# Reshaping a nanobody against an Aquimarina isomerase

The target is isopentenyldiphosphate isomerase from Aquimarina. The binding site is a largely helical surface, with contributions from strands and the C-terminal tail.

Target sequence: MAGFFILLMADEFIDILNKDGTPTQTTALKSEAHKLGLFHKSVHLWIATPKKELIIQKRAANKDTFPDLWDVSVAGHIGAGEEAQQALIRETKEEIGIVVTKESLRFIGVRCSQKKPTLSIIDNEYQYLYIALLNLEVENCKLQREEVAELKAISIPSFEQKITKGNLTEFVPHGKDYYTLILAHINALFGS

Starting binder, a 115-residue nanobody (VHH): QVQLQESGGGLVQAGGSLRLSCAVSGIDFSSKAMYWYRQAPGKQRELVAIILSNGREFYADSAKGRFTISRDNTKNTVYLQMDNLKPEDTAVYYCNAFLRRKEYWGQGTQVTVSS

A model of the two together, with the target as the first chain:
Amino acid sequence: MAGFFILLMADEFIDILNKDGTPTQTTALKSEAHKLGLFHKSVHLWIATPKKELIIQKRAANKDTFPDLWDVSVAGHIGAGEEAQQALIRETKEEIGIVVTKESLRFIGVRCSQKKPTLSIIDNEYQYLYIALLNLEVENCKLQREEVAELKAISIPSFEQKITKGNLTEFVPHGKDYYTLILAHINALFGS
Amino acid sequence: QVQLQESGGGLVQAGGSLRLSCAVSGIDFSSKAMYWYRQAPGKQRELVAIILSNGREFYADSAKGRFTISRDNTKNTVYLQMDNLKPEDTAVYYCNAFLRRKEYWGQGTQVTVSS
């Protein structure tokens, strides 16, 4: 029963949403939600630094979805009964070893995302989007190697150029509109 | 103390126009990005537009092509020109600033678009 241990260790109960994002008041296992295409909640955090850098993570090679692609600084599912900020604080500590406070997180919106990353996974999410300006050095982060292969600082102008030129093939395919929205909010941090 | 005061809301026919204003005091306005958000009844607050201190603009998809954000640094005021209004634009509109890890919100101004 080699596969059973992986399912138990990685699986979790999550709150199920209607297609329009309203609560159903029911829960399911994440694996069930992905099999059936049930809508659920996740968090995304983009971390910028005072050096005008954006922190990005490379997904581990053995991830079920989008292995080896660059992605947001921190992302994860919101557990059943967990609030978005609670999930983000937990995921940030788990994935990159950084403790953040609610006060350092700025909520910037909710986005509906529907993806079929594999033939057997239907990932329908309402993504709760956050940004933070943190004085963070990548070298001081402690990575959860099962989830994160690498953490990197990229200059905001360089990232903007990639979006503008459509050169995002090494990134999770969230779409140009997603990356453009994130960039607008990140640039606003430095114009305030 | 920071203050944001919206004005210019009201009732308008579909297809009509409104210009919202937000007067800002208590911050160095010319160096800050400014935001417009809106919230319809029963819905989450959503972004409408952002204007950076250098004048760069960003629009949510619902606003593109119909709304224009602008700023006047001599009057410490940000504007939202809303054209070709639709009933789904009915909401309370808020101006917003974010600095030093604090969010500042105005009281909001009601926009109602009749069909």

All structures here are computer models, and every effect on binding is predicted from them rather than measured. Residues are numbered sequentially along each chain, not by an antibody scheme. Each design is made from the current lead and compared with it, beginning with the starting nanobody.

## Design 1: p.Tyr35Val

Problem: Give a verdict on p.Tyr35Val in CDR1: is predicted binding tighter, looser or the same?

Solution: Tighter. Binder Tyr35 hydrogen-bonds to target Arg106 and rests against it and Ala188, whereas the small valine makes no lasting contact. Elsewhere, binder Tyr37 gains a hydrogen bond to target His185, and binder Gln44 and Phe98 meet target Val110 and Ala188, respectively. Binder Phe58 leaves target Thr180 and Leu181, and binder Asn96 loses its bond to Arg106. The benefit may come from this resettling. This design becomes the current lead.

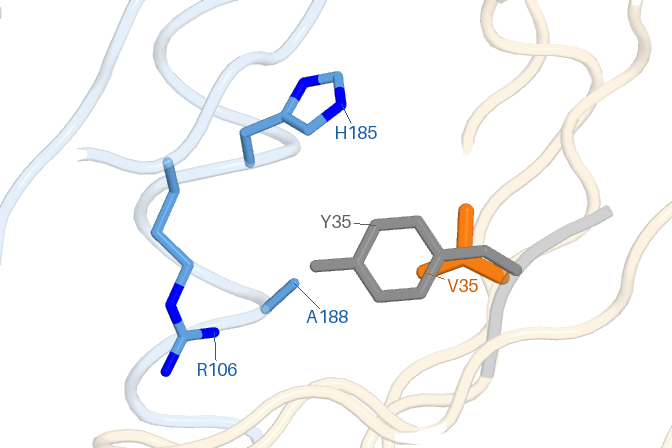
The p.Tyr35Val mutation, with the old side chain in gray, the new in orange, and target Arg106, His185 and Ala188 in blue. Throughout, dashed lines are the polar contacts of just the one model drawn; the description keeps to bonds found in a majority of the models.

## Design 2: p.Val35Tyr and p.Glu103Asp

Problem: How would p.Val35Tyr, together with p.Glu103Asp in CDR3, change the interaction with the target?

Solution: It would be expected to strengthen it. Tyr35 recovers its original contacts, while binder Tyr37 loses its bond to target His185. Binder Asp103 keeps glutamate's salt bridge to target Arg106 without packing against that residue.

Only p.Glu103Asp separates this design from the start, so aspartate is favored when Tyr35 is present, perhaps because the shorter chain positions its charge better. Whether restoring tyrosine itself helps is unresolved. Both mutations carry forward in the current lead.

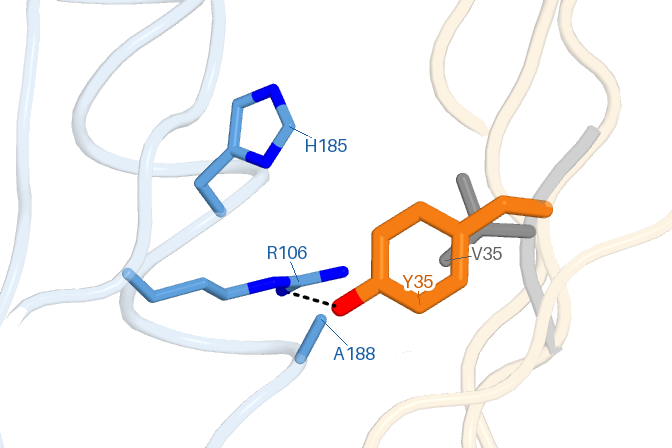
The p.Val35Tyr mutation beside target Arg106, His185 and Ala188.

## Design 3: p.Arg101Leu

Problem: Is predicted binding enhanced by p.Arg101Leu in CDR3?

Solution: No, it is essentially unaltered. Binder Arg101 lies against target Ser104, while leucine only grazes the target's Glu103. Neither the positive charge nor the serine contact seems to contribute much. The current lead keeps Arg101.

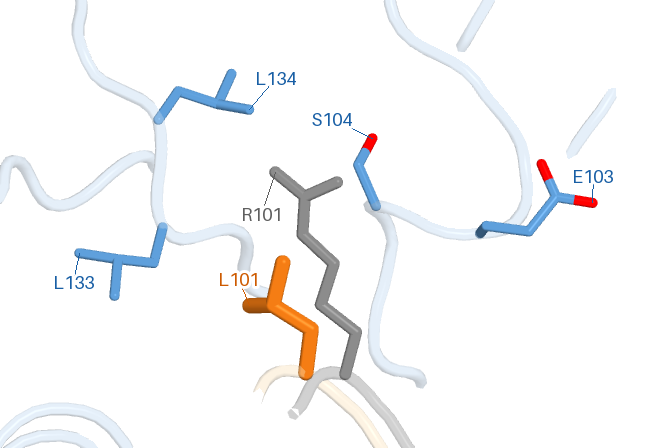
The p.Arg101Leu mutation with target Glu103, Ser104, Leu133 and Leu134.

## Design 4: p.Ile50Val

Problem: Does p.Ile50Val in CDR2 make modelled binding tighter, looser or the same?

Solution: Much looser. Binder Ile50 sits against Ala184 and His185 on a target helix, and with valine the nanobody cannot be placed reliably. Valine is just one carbon smaller, which suggests that a close hydrophobic fit matters here. Ile50 stays.

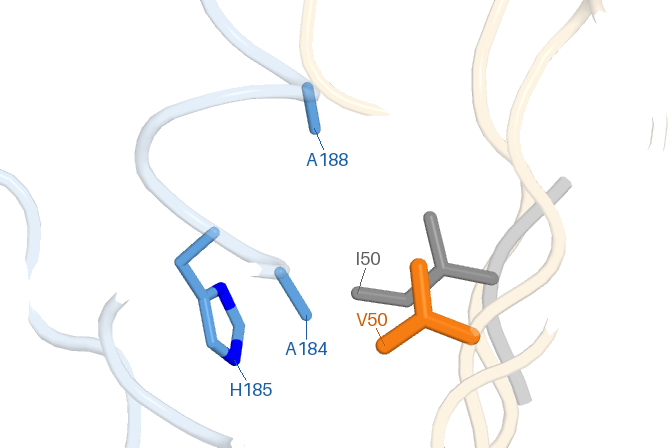
The p.Ile50Val mutation near target Ala184, His185 and Ala188.

## Design 5: p.Phe98Trp

Problem: How would p.Phe98Trp in CDR3 affect the interaction?

Solution: It is predicted to weaken it. Binder Phe98 touches both Arg106 and Leu189 of the target, but tryptophan retains only Arg106. Its larger double ring probably cannot settle against both partners, sacrificing a hydrophobic contact. The current lead is unchanged.

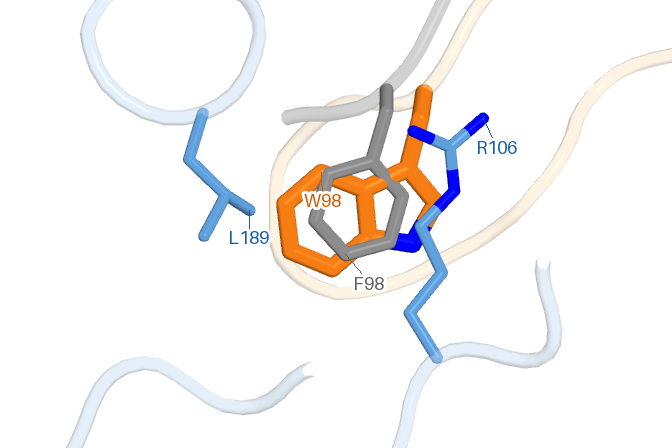
The p.Phe98Trp mutation with target Arg106 and Leu189.

## Design 6: p.Arg56His

Problem: Is binding enhanced by p.Arg56His in CDR2?

Solution: No, predicted binding is greatly diminished. Binder Arg56 forms a salt bridge with target Glu160, and the histidine variant yields no dependable model of the complex. Histidine is shorter and mostly neutral, so it likely lacks both the reach and the charge for that pairing. Arg56 is retained.

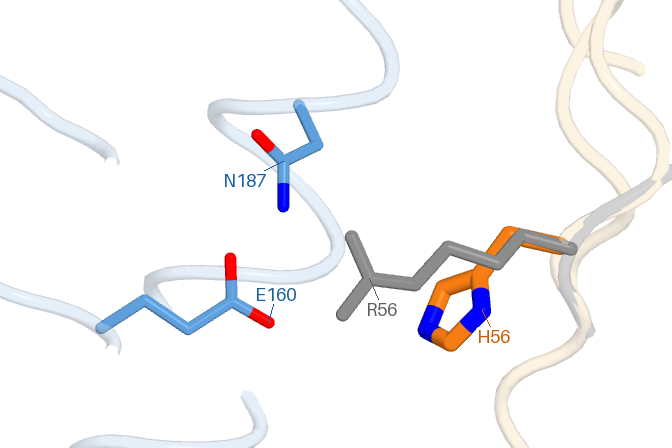
The p.Arg56His variant laid onto the earlier design's pose, with target Glu160 and Asn187.

## Design 7: p.Phe98Tyr

Problem: Give a verdict on p.Phe98Tyr: tighter, looser or the same computed binding?

Solution: Tighter. Tyrosine lies against target Arg106 and Leu189 just as phenylalanine does, so the contacts do not explain the gain. One possibility is that the ring preserves the fit while its added hydroxyl suits the partly polar surroundings. This design becomes the current lead.

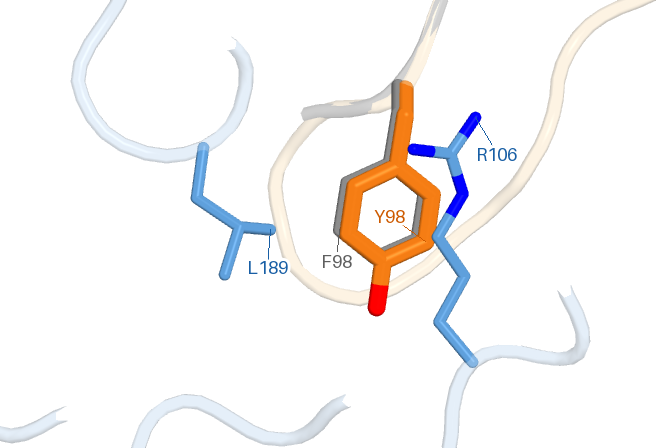
The p.Phe98Tyr mutation beside target Arg106 and Leu189.

## Design 8: p.Ser31Asn

Problem: How would p.Ser31Asn in CDR1 change the interaction?

Solution: By prediction, it likely wouldn't change it. Serine and asparagine each only brush target Gly191. Exchanging small polar residues at the fringe of the interface appears to matter little, and the current lead keeps Ser31.

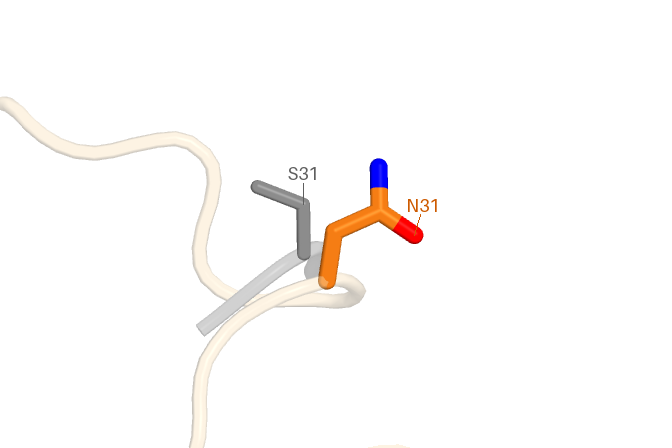
The p.Ser31Asn mutation, with no target residue close enough to be drawn.

## Design 9: p.Tyr35Arg

Problem: Does p.Tyr35Arg enhance modelled binding?

Solution: No, it diminishes it sharply. The new arginine still touches target Arg106, but it loses tyrosine's hydrogen bond and Ala188 contact, and it brings two positive charges together. Binder Leu47 gains contact with target His185, while binder Ser53 loses its backbone-to-backbone bond with target Gly191 and binder Phe58 leaves target Leu181. Since valine also gives up tyrosine's contacts in design 1 without penalty, repulsion is the likelier cause. Tyr35 stays.

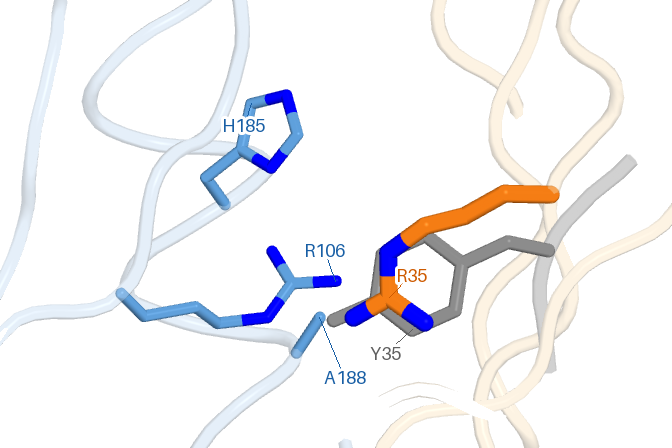
The p.Tyr35Arg mutation with target Arg106, His185 and Ala188.

## Design 10: p.Phe58Met

Problem: With p.Phe58Met in CDR2, is binding expected to be tighter, looser or the same?

Solution: Far looser. Binder Phe58 covers Thr180, Leu181 and Ala184 on the target helix. Methionine keeps only Ala184 of these and reaches Asn187. Binder Leu52 and Asn54 also lose target Ser192, although binder Lys32 picks it up and Leu47 meets target His185. A flexible chain seems a poor substitute for a flat ring on this patch, and Phe58 remains.

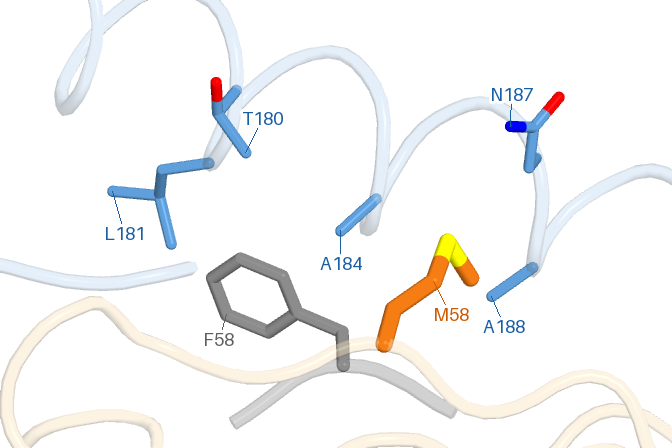
The p.Phe58Met mutation with target Thr180, Leu181, Ala184, Asn187 and Ala188.

## Design 11: p.Arg56Asn and p.Phe58Trp

Problem: How would combining p.Arg56Asn and p.Phe58Trp change the interaction?

Solution: It would be expected to weaken it severely. No trustworthy binding arrangement emerges. Neutral asparagine cannot make the salt bridge to target Glu160, and tryptophan may be too bulky for phenylalanine's place on the helix. Design 6 suggests that losing arginine could be enough, but the two effects cannot be separated. Neither mutation is kept.

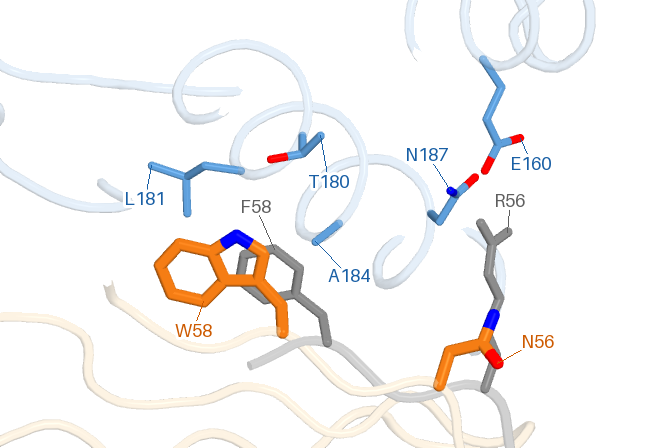
The p.Arg56Asn and p.Phe58Trp mutations with target Glu160, Thr180, Leu181, Ala184 and Asn187.

## Design 12: p.Asp103Gly

Problem: Is predicted binding enhanced by p.Asp103Gly?

Solution: No, it is greatly diminished. Glycine removes the binder carboxylate that pairs with target Arg106, and the nanobody's position becomes uncertain. The lost salt bridge is the simplest explanation, though a more flexible CDR3 might add to the cost. The current lead keeps Asp103.

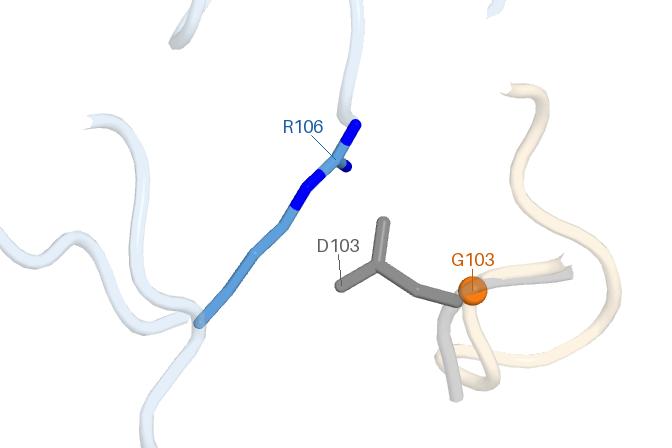
The p.Asp103Gly mutation beside target Arg106.

## Design 13: p.Asp103Val

Problem: Give a verdict on p.Asp103Val: is computed binding tighter, looser or the same?

Solution: Much looser. Valine cannot form a salt bridge with target Arg106 either, and again there is no reliable complex. Flexible glycine and branched valine fare alike, which points to the missing negative charge as their shared defect. Asp103 stays.

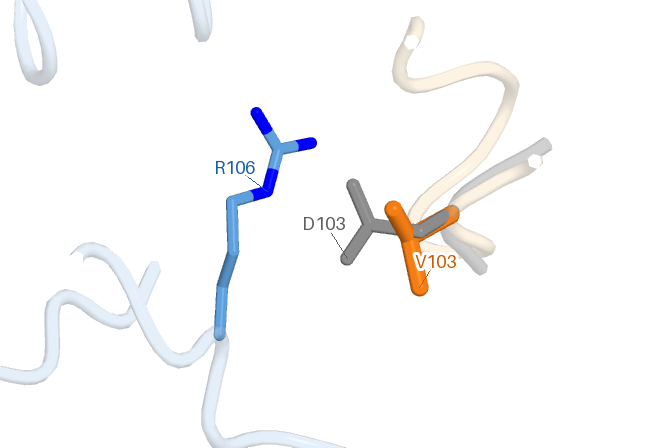
The p.Asp103Val mutation beside target Arg106.

## Design 14: p.Tyr35His and p.Arg101Gly

Problem: What would p.Tyr35His with p.Arg101Gly do to the interaction?

Solution: The pair is predicted to weaken it greatly. Histidine only skims target Arg106 and Ala188, without tyrosine's hydrogen bond. Glycine gives up target Ser104 and hardly reaches the target's Glu103. Designs 1 and 3 tolerate similar losses, so contacts alone do not explain the drop. Glycine may loosen CDR3, or polar histidine may sit poorly without a partner. Neither mutation is tested alone or carried forward.

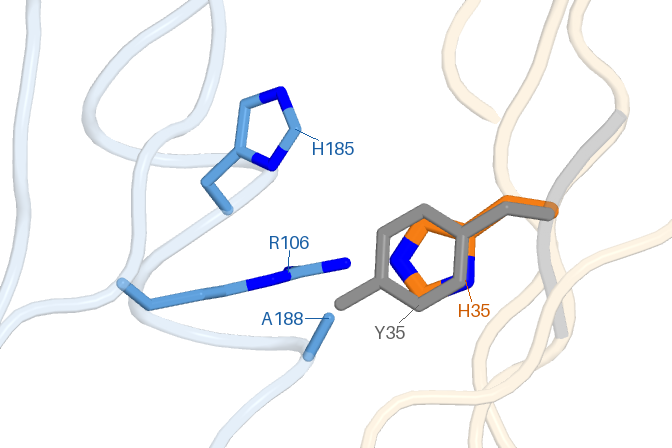
The p.Tyr35His mutation with target Arg106, His185 and Ala188.

## Design 15: p.Tyr35Trp and p.Tyr98Ile

Problem: Is binding enhanced by p.Tyr35Trp together with p.Tyr98Ile?

Solution: No, modelled binding is much diminished. Trp35 still lies against target Arg106 and Ala188, but hydrogen-bonds to His185 instead of Arg106. Ile98 keeps target Arg106 and loses Leu189. Binder Arg101 shifts from target Ser104 to Leu133, and binder Ala33 meets target Gly191. Losing Leu189 echoes design 5, although either mutation could be responsible. The current lead stands.

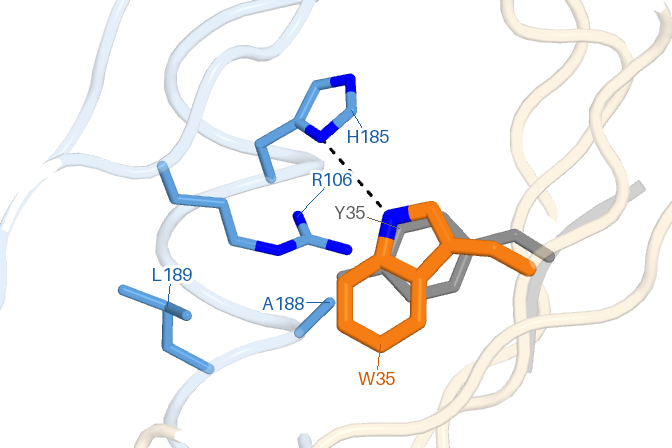
The p.Tyr35Trp mutation with target Arg106, His185, Ala188 and Leu189.

## Design 16: p.Tyr35Phe and p.Ser53Gly

Problem: Do p.Tyr35Phe in CDR1 and p.Ser53Gly in CDR2 leave predicted binding tighter, looser or the same?

Solution: Looser. Phenylalanine contacts target Arg106, His185 and Ala188 but lacks the hydroxyl for bonding to Arg106. Gly53 retains the backbone-to-backbone bond with target Gly191 but loses the one from serine's side chain. Each mutation thus removes a hydrogen bond, and either or both may matter. Neither is adopted.

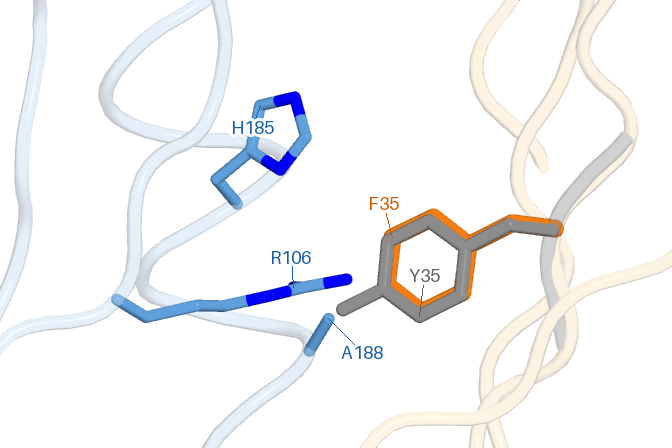
The p.Tyr35Phe mutation near target Arg106, His185 and Ala188.

## Design 17: p.Tyr98Asp

Problem: How would p.Tyr98Asp change the interaction?

Solution: It would be expected to weaken it drastically. An acid near target Arg106 might look attractive, yet the variant has no convincing placement. Binder Asp103 already supplies a countercharge, and a short, charged side chain probably cannot replace a ring lying against target Arg106 and Leu189. Tyr98 stays.

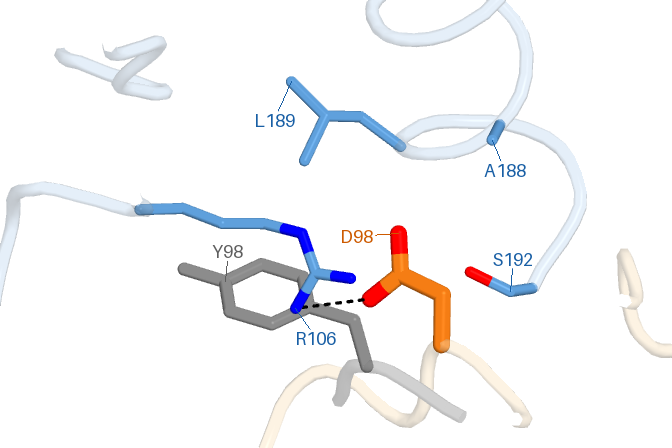
The p.Tyr98Asp mutation with target Arg106, Ala188, Leu189 and Ser192.

## Design 18: p.Tyr98Gln

Problem: Is computed binding enhanced by p.Tyr98Gln?

Solution: No, it is greatly diminished, and the binding geometry is again uncertain. Glutamine is neutral and longer than aspartate, so charge alone is unlikely to explain both results. Both lack tyrosine's aromatic face for target Arg106 and Leu189. The current lead is unchanged.

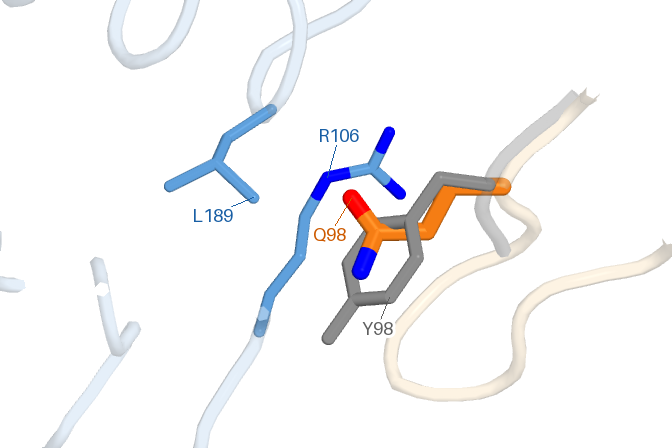
The p.Tyr98Gln mutation with target Arg106 and Leu189.

## What this target wants from a binder

The best overall is design 7, which differs from the start by p.Phe98Tyr and p.Glu103Asp. Its predicted binding is far better than the starting nanobody's, and its interface is modelled with confidence.

Final sequence: QVQLQESGGGLVQAGGSLRLSCAVSGIDFSSKAMYWYRQAPGKQRELVAIILSNGREFYADSAKGRFTISRDNTKNTVYLQMDNLKPEDTAVYYCNAYLRRKDYWGQGTQVTVSS

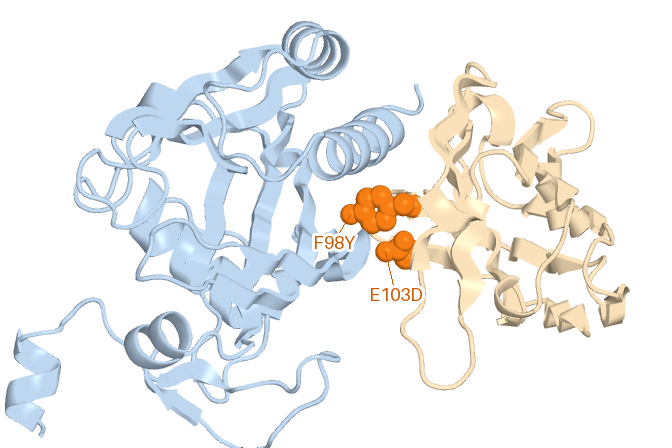
The whole final complex, with the target in pale blue, the binder in pale orange and the side chains that differ from the start as orange spheres.

The predictions favor a binder that surrounds target Arg106. They call for an acid at binder position 103, preferably aspartate, and a single aromatic ring at 98, preferably tyrosine, that also reaches target Leu189. Binder Tyr35 and Asn96 add hydrogen bonds to Arg106. Tyrosine is not shown to be essential at 35, since valine outperforms it when the binder carries Glu103.

In CDR2, the predictions favor Ile50 and Phe58 against the target helix running through Thr180 to His185, and the long, positive Arg56 opposite target Glu160. Binder Ser53 bonds to the target's tail, though its separate value is untested. Binder positions 31 and 101 each tolerate the one substitution tried alone.

The predictions argue against a positive charge at binder position 35, removing the charge at 56 or 103, trimming Ile50, giving up the ring at 58, and placing tryptophan or a nonaromatic polar side chain at 98.